Target, a Sel1 repeat family protein from Alphaproteobacteria: MAKLEVKYIEKHLKSADAGVADDQFRAGLLYSTGEGVPQDLVTAHKWFNLAAMNGIEEARENRAEISLDMSAQEIAKAQKLAREWIMGR

Starting nanobody: EVQLVESGGGLVQPGGSLRLSCAASGFSFSGLPPIGWVRRAPGKGEELVAYIIPLIGSTWYADSVKGRFTISADISKNTAYLQMNSLRVEDTAVYYCARLRLTDLTVEGVAYWGQGTLVTVSS

This is the structural model for those sequences.
């Protein structure tokens, strides 16, 4: 199996931004693992927050796991970004 | 309780094939943790052979097995597979199913280990 294609990544990130819960969860996975995008735990945490709010219960566990590698300041930033995403819709 | 149970190991001649299975319990592949295979050859350290992240379909293979091994997952059966083709004597090892941390896709990132299954490649 090959690494993820840029067009695949762009499609699913656009879908996540459109509010599709499964793709918000995929976005969290992409940024937490660094598969196809540079690892960014703040962005990953934001997407797992949004996925969890939209009913993806597994996102809560993934969020907790990556939080072990994040500072309190990074977690606060991720929470702020999630709130801003919700308010800007 | 997280458990990973391997099967499918055995004795095979060089050039042969084996398929390893890893049945997971205590968590669901729908939660989409990275699942991989680590091998330990006699007298050697641990080598991450392959991993898969089932939901996004991302796979990775060590150069030593690329083109010969294929990792896959069946989410509905909570089972991962390693198809090993064109086996060589140097592939002889105990193969462990592993669940990796999201943030560290290396041997050091293994959070849970299976019991291991022995693969012996010999004439």
């Amino acid at each position: 199996m090959a690494k993820l294609e840029v067009k695949y990544i762009e499609k699913h990130l656009k879908s996540a931004d459109a509010g599709v819960a499964d793709d918000q969860f995929r976005a969290g996975l992409l940024y937490s693992t660094g598969e196809g995008v540079p690892q960014d735990l703040v962005t990953a945490h934001k997407w797992f927050n949004l996925a969890a709010m939209n009913g993806i219960e597994e996102a809560r566990e993934n969020r907790a796991e990556i939080s072990l590698d994040m500072s309190a300041q990074e977690i606060a930033k991720a929470q702020k970004l999630a709130r801003e995403w919700i308010m800007g819709r | 309780e997280v458990q990973l149970v391997e099967s499918g190991g055995g004795l095979v001649q060089p050039g042969g094939s084996l398929r390893l299975s890893c049945a997971a319990s205590g968590f669901s592949f729908s939660g989409l943790p990275p699942i991989g295979w680590v091998r330990r050859a006699p007298g050697k350290g641990e080598e991450l052979v392959a991993y898969i992240i089932p939901l996004i379909g991302s796979t990775w293979y060590a150069d030593s097995v690329k083109g010969r091994f294929t990792i896959s997952a069946d989410i509905s059966k909570n089972t991962a597979y390693l198809q090993m083709n064109s086996l060589r004597v140097e592939d002889t090892a105990v193969y462990y199913c592993a669940r990796l941390r999201l943030t560290d896709l290396t041997v050091e990132g293994v959070a849970y280990w299976g019991q291991g299954t022995l693969v012996t490649v010999s004439s």

The site was mostly helical, with hydrophobic target residues (F25, L29, F48, I66) among acidic ones (E58, E61, E65, D69 and, on a loop, E35). The binder's CDR2 lay against target L29 and E35, CDR3 reached F48, I66 and D69, and CDR1 met E58. Numbering is sequential along each chain, not by an antibody scheme. Every structure and effect described here was computed, not measured. Each round edited the best binder so far, called the parent.

Round 1 tried F29->S in CDR1, where the phenylalanine had no consistent target contact. Set against the parent, the variant was predicted to be a far stronger binder, and it was kept. The serine had no consistent contact either, so contacts did not explain the gain. Removing the ring may have let the loop settle differently.

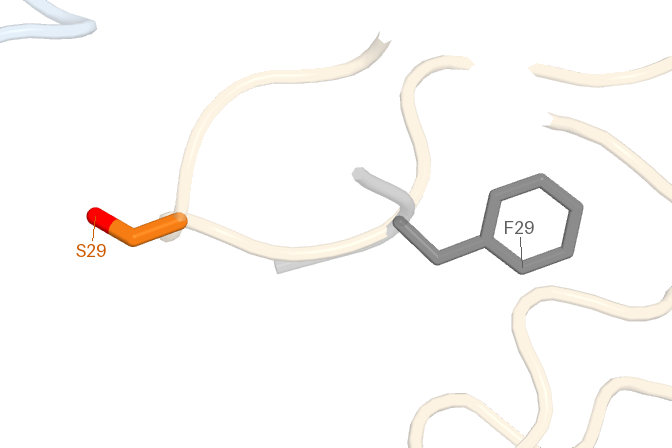
F29->S, with the old binder overlaid on the new pose, the old side chain gray and the new orange; target residues, otherwise blue, are too distant to appear. In every panel, a dashed line is a polar contact in that particular model; the text counts only contacts that most of the models share.

Round 2 tried S30->V in CDR1, replacing a serine that touched target F25 and hydrogen-bonded to E58. The modelled interaction about matched the parent's, so the parent stayed. Valine only grazed target E58, while binder Y51 and L105 gained contact with target E35, suggesting that the hydrogen bond was dispensable or its loss offset.

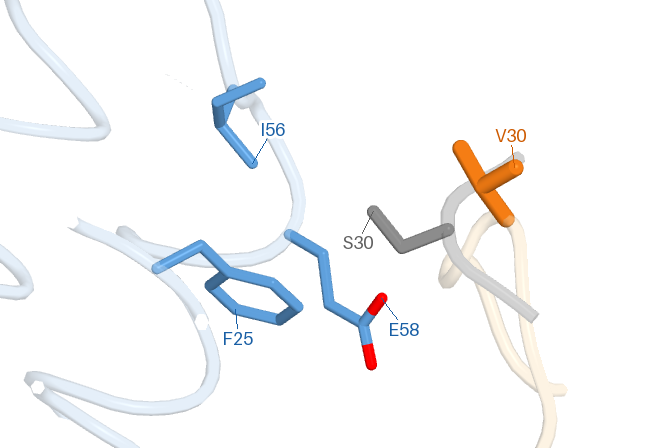
S30->V with target F25, I56 and E58.

Round 3 made I53->H in CDR2, where isoleucine rested against target T33 and E35. The edit appeared neutral for predicted binding and was dropped. Histidine met target L29 and hydrogen-bonded to E35, but binder I56 and S58 lost contacts, possibly an even trade.

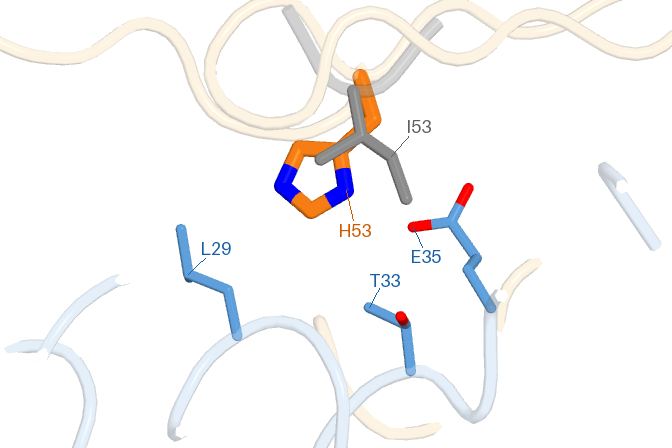
I53->H with target L29, T33 and E35.

Round 4 tested G31->M at a CDR1 glycine that only brushed target E58. The binder was expected to bind about the same, and the parent stood. Methionine reached target F25 and E58, but that extra surface apparently added little.

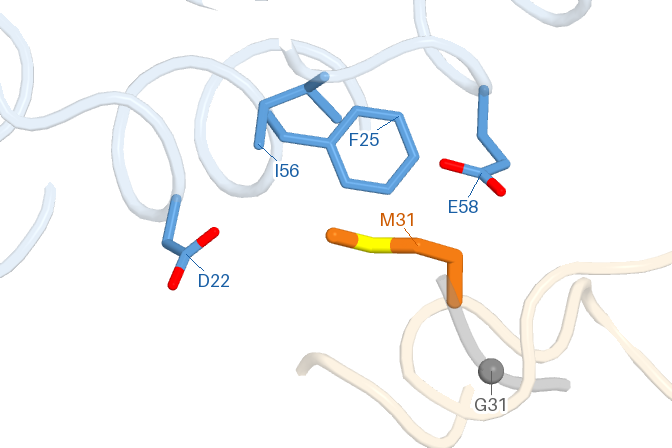
G31->M with target D22, F25, I56 and E58.

Round 5 made I56->K in CDR2, where isoleucine nestled among target R26, L29, L30 and E35. This made predicted binding far worse and was rejected. The binder could no longer be placed reliably, plausibly because burying a charge against two leucines is costly.

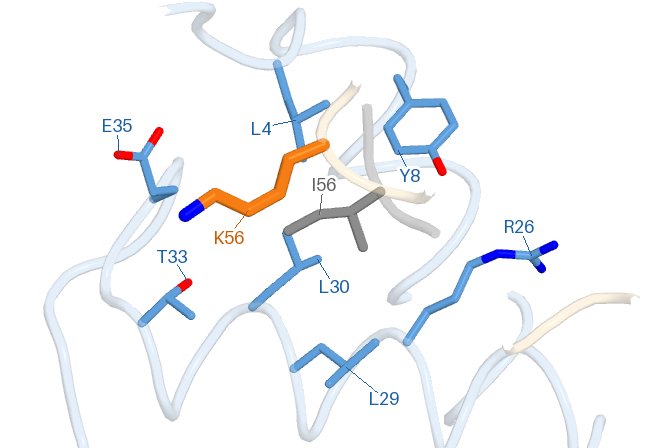
Binder I56->K with target residues including R26, L29, L30 and E35.

Round 6 returned to the glycine near target E58 with G31->L. The variant was computed to be roughly equivalent to the parent and was not kept. Leucine, like methionine, contacted target F25 and E58, so hydrophobic bulk here seemed tolerated but unrewarded.

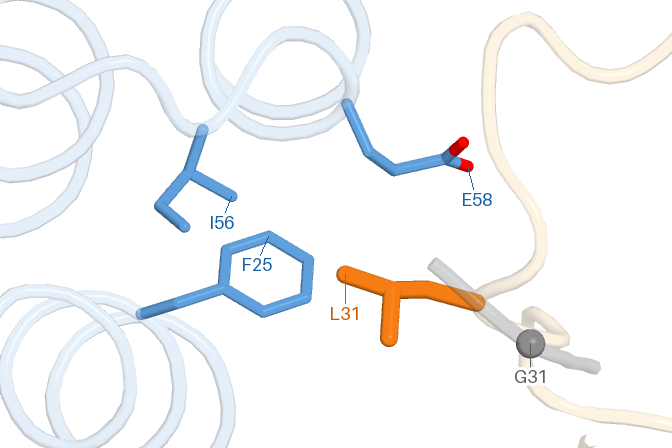
G31->L with target F25, I56 and E58.

Round 7 tried S58->K in CDR2, where serine touched target L4 and hydrogen-bonded to E35. The predicted interaction was far weaker than the parent's, so serine stayed. Lysine formed a salt bridge with target E35 and a hydrogen bond to the A2 backbone, yet binder I56 lost contact with E35. The long side chain may have disturbed a close fit that charge pairing could not make up for.

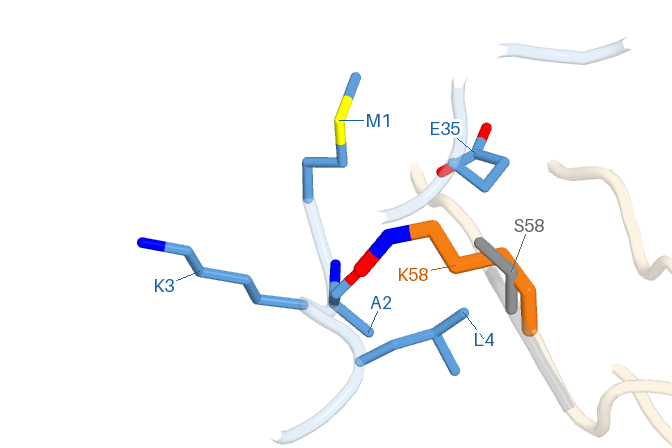
S58->K with target residues including A2, L4 and E35.

Round 8 made L102->S in CDR3. Leucine sat among target T33, F48, N62, E65 and I66, with a backbone hydrogen bond to E65. On its own, the edit appeared to disfavor modelled binding heavily, and it was discarded. Serine made only glancing contacts and missed target F48, probably leaving a partly hydrophobic pocket unfilled.

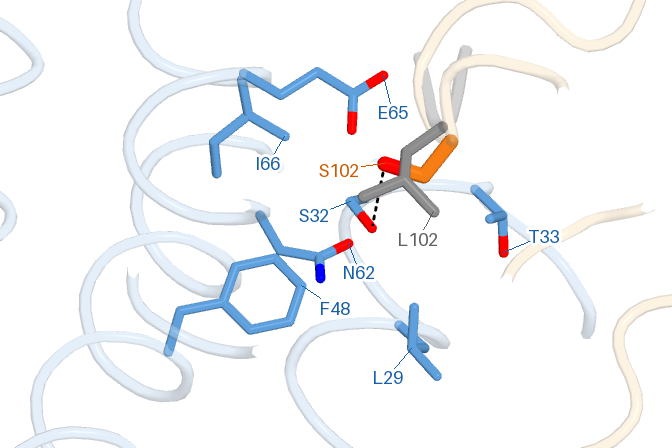
L102->S with target residues including T33, F48, N62, E65 and I66.

Round 9 tested T59->W in CDR2, where threonine skimmed target M1 and A2. With tryptophan in place, the binder was expected to bind better, and it became the parent. The new residue lay against target K3 and shared a backbone-to-backbone hydrogen bond with A2, while binder Y51 and L105 gained contact with target E35. Either change could have helped.

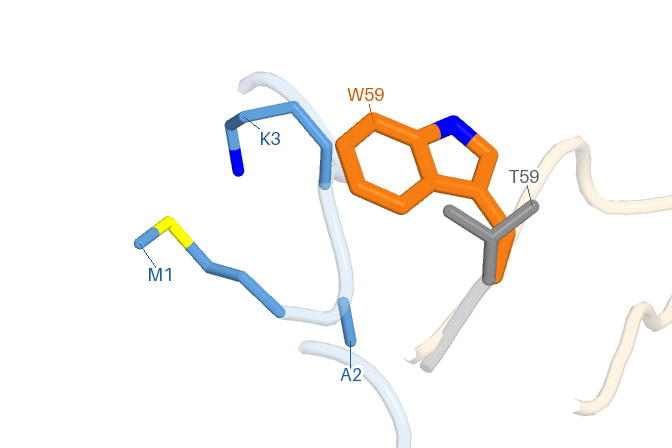
T59->W with target M1, A2 and K3.

Round 10 combined L55->A + R99->K. The CDR2 leucine touched target F25 and L29 and hydrogen-bonded through its backbone to R26, while the CDR3 arginine formed a salt bridge with target E65. The pair improved predicted binding, and both were carried forward. Alanine kept only the backbone bond, lysine kept the salt bridge, and binder L102 gained contact with target L29. Smaller side chains may have let the loops seat better, but neither edit was tested alone.

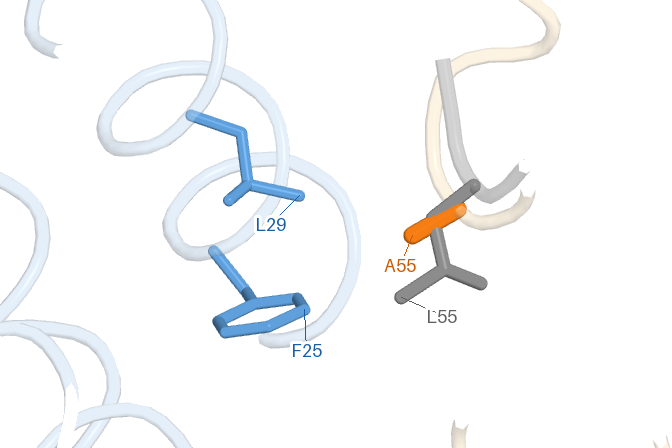
L55->A with target F25 and L29.

Round 11 tried S28->Y in CDR1, where serine hydrogen-bonded to target E61. The variant was a comparable binder in the prediction, and the parent stayed. Tyrosine touched target E57 and E61 and bonded to E61 through its backbone, suggesting that the side chain mattered little.

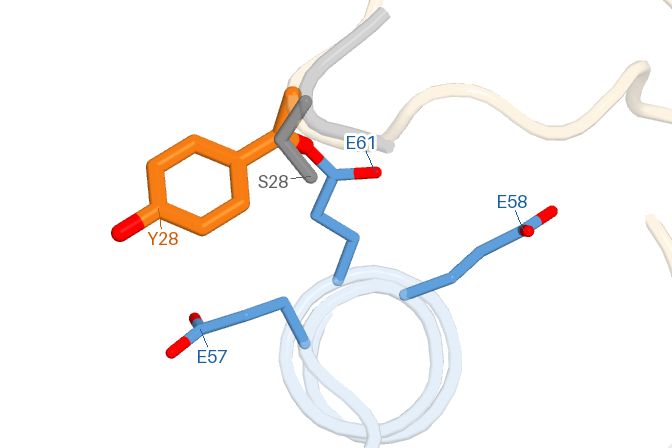
S28->Y with target E57, E58 and E61.

Round 12 paired P33->V + I56->M. The CDR1 proline had no lasting target contact, while the isoleucine lay against target R26, L29, L30 and E35. The computed interaction was far weaker than the parent's, and both edits were dropped. Valine made no lasting contact, methionine retained only the two leucines, and binder I53 and S58 lost packing against target E35. Poorer CDR2 fit would agree with round 5, though losing the proline's rigidity could also have been responsible.

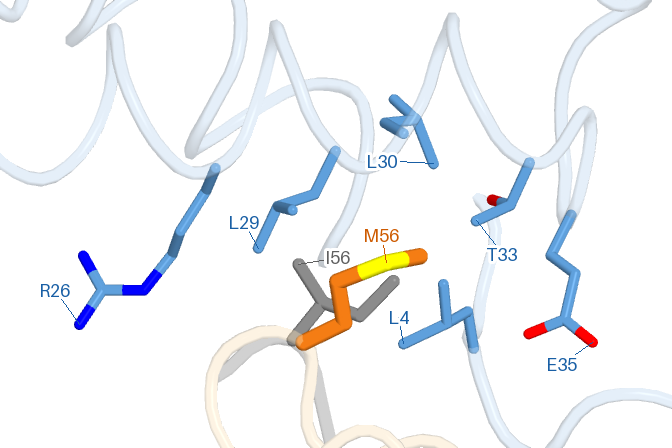
Binder I56->M with target residues including R26, L29, L30 and E35.

Round 13 combined S29->D + S58->R. Binder S29 by then touched target E58, and binder S58 still hydrogen-bonded to target E35. Together the edits appeared to disfavor predicted binding and were rejected. Aspartate lost the contact, and arginine formed a salt bridge with target E35 while binder Y51 lost its packing there. Crowding would echo round 7, but repulsion between the aspartate and target E58 was also possible.

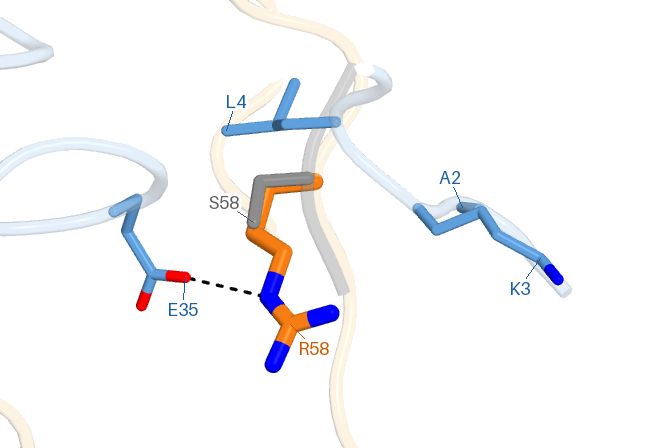
S58->R with target A2, K3, L4 and E35.

Round 14 tested G57->E at a CDR2 glycine that grazed target L4. The binder was expected to bind much as before, so the edit was left out. Glutamate leaned on target Y8, apparently finding room but no advantage.

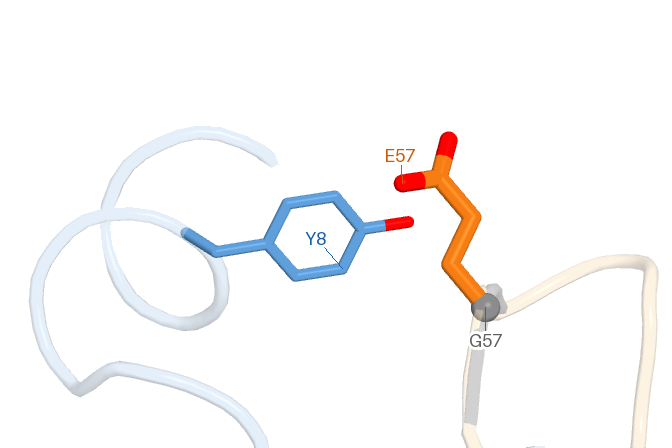
G57->E with target Y8.

Round 15 made S29->R at the serine touching target E58. It made little difference to predicted binding and was not kept. Despite its complementary charge, arginine found no stable partner, which suggested that the serine's contact was not essential.

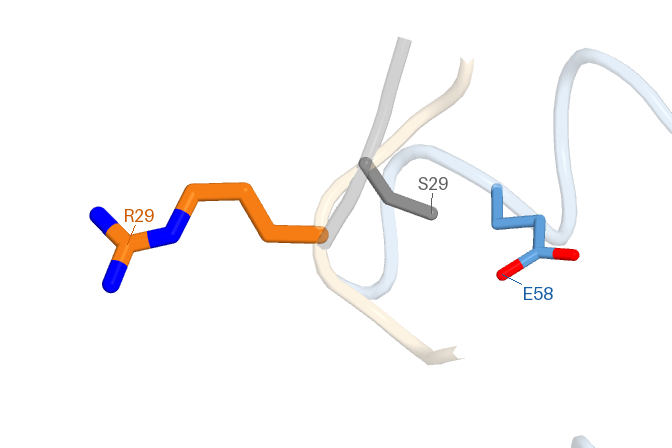
S29->R with target E58.

Round 16 tried the reversion W59->T, at a tryptophan that by then only brushed target A2. The variant was predicted to bind about as well as the parent, which was retained. Threonine made the backbone hydrogen bond to target A2 itself, though binder Y51 lost packing against target E35. Whatever tryptophan contributed in round 9 seemed unnecessary in this background.

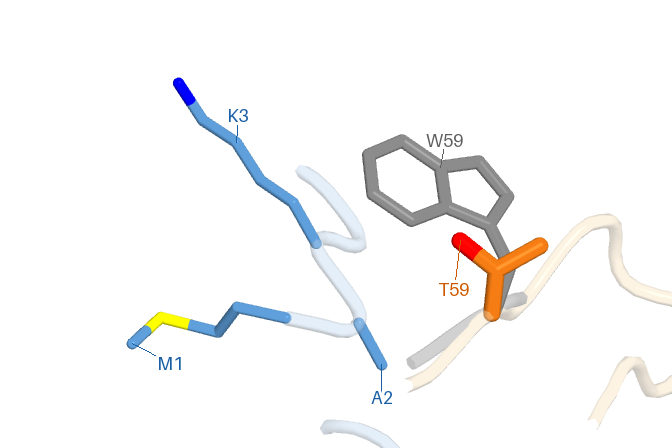
W59->T with target M1, A2 and K3.

The best design carried F29->S + L55->A + T59->W + R99->K. It had a confidently modelled interface and was predicted to bind far better than the start.

Final sequence: EVQLVESGGGLVQPGGSLRLSCAASGFSSSGLPPIGWVRRAPGKGEELVAYIIPAIGSWWYADSVKGRFTISADISKNTAYLQMNSLRVEDTAVYYCAKLRLTDLTVEGVAYWGQGTLVTVSS

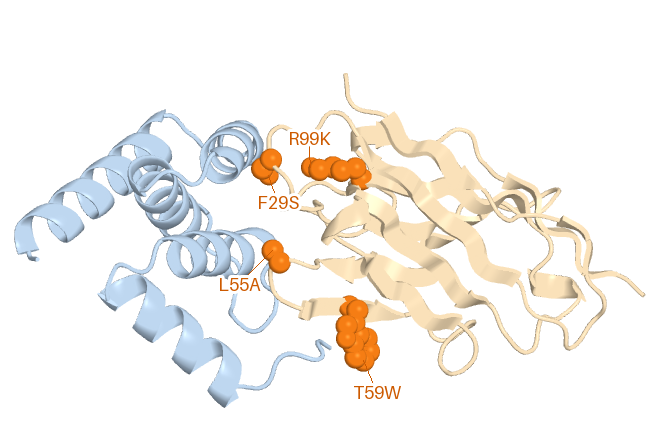
The final complex, with the target pale blue, the binder pale orange and side chains that differ from the start as orange spheres.

Overall, the predictions favored two aliphatic anchors on the binder: I56 against target L29 and L30, and L102 in the pocket by target F48 and I66. Around target E35 they favored a small polar residue at binder position 58, alongside Y51 and I53. In CDR3, K99 and R101 paired with target E65 and D69, and binder T103 hydrogen-bonded to target Q39 and D69, although no round tested removing those interactions.

Binder position 29 did well with serine or arginine in place of phenylalanine, and alanine sufficed at 55 alongside K99. Extra bulk at 28, 31 or 57 brought no predicted gain. The predictions argued against a charge at binder position 56, a small polar residue at 102 and a long basic residue at 58, even when it made a salt bridge.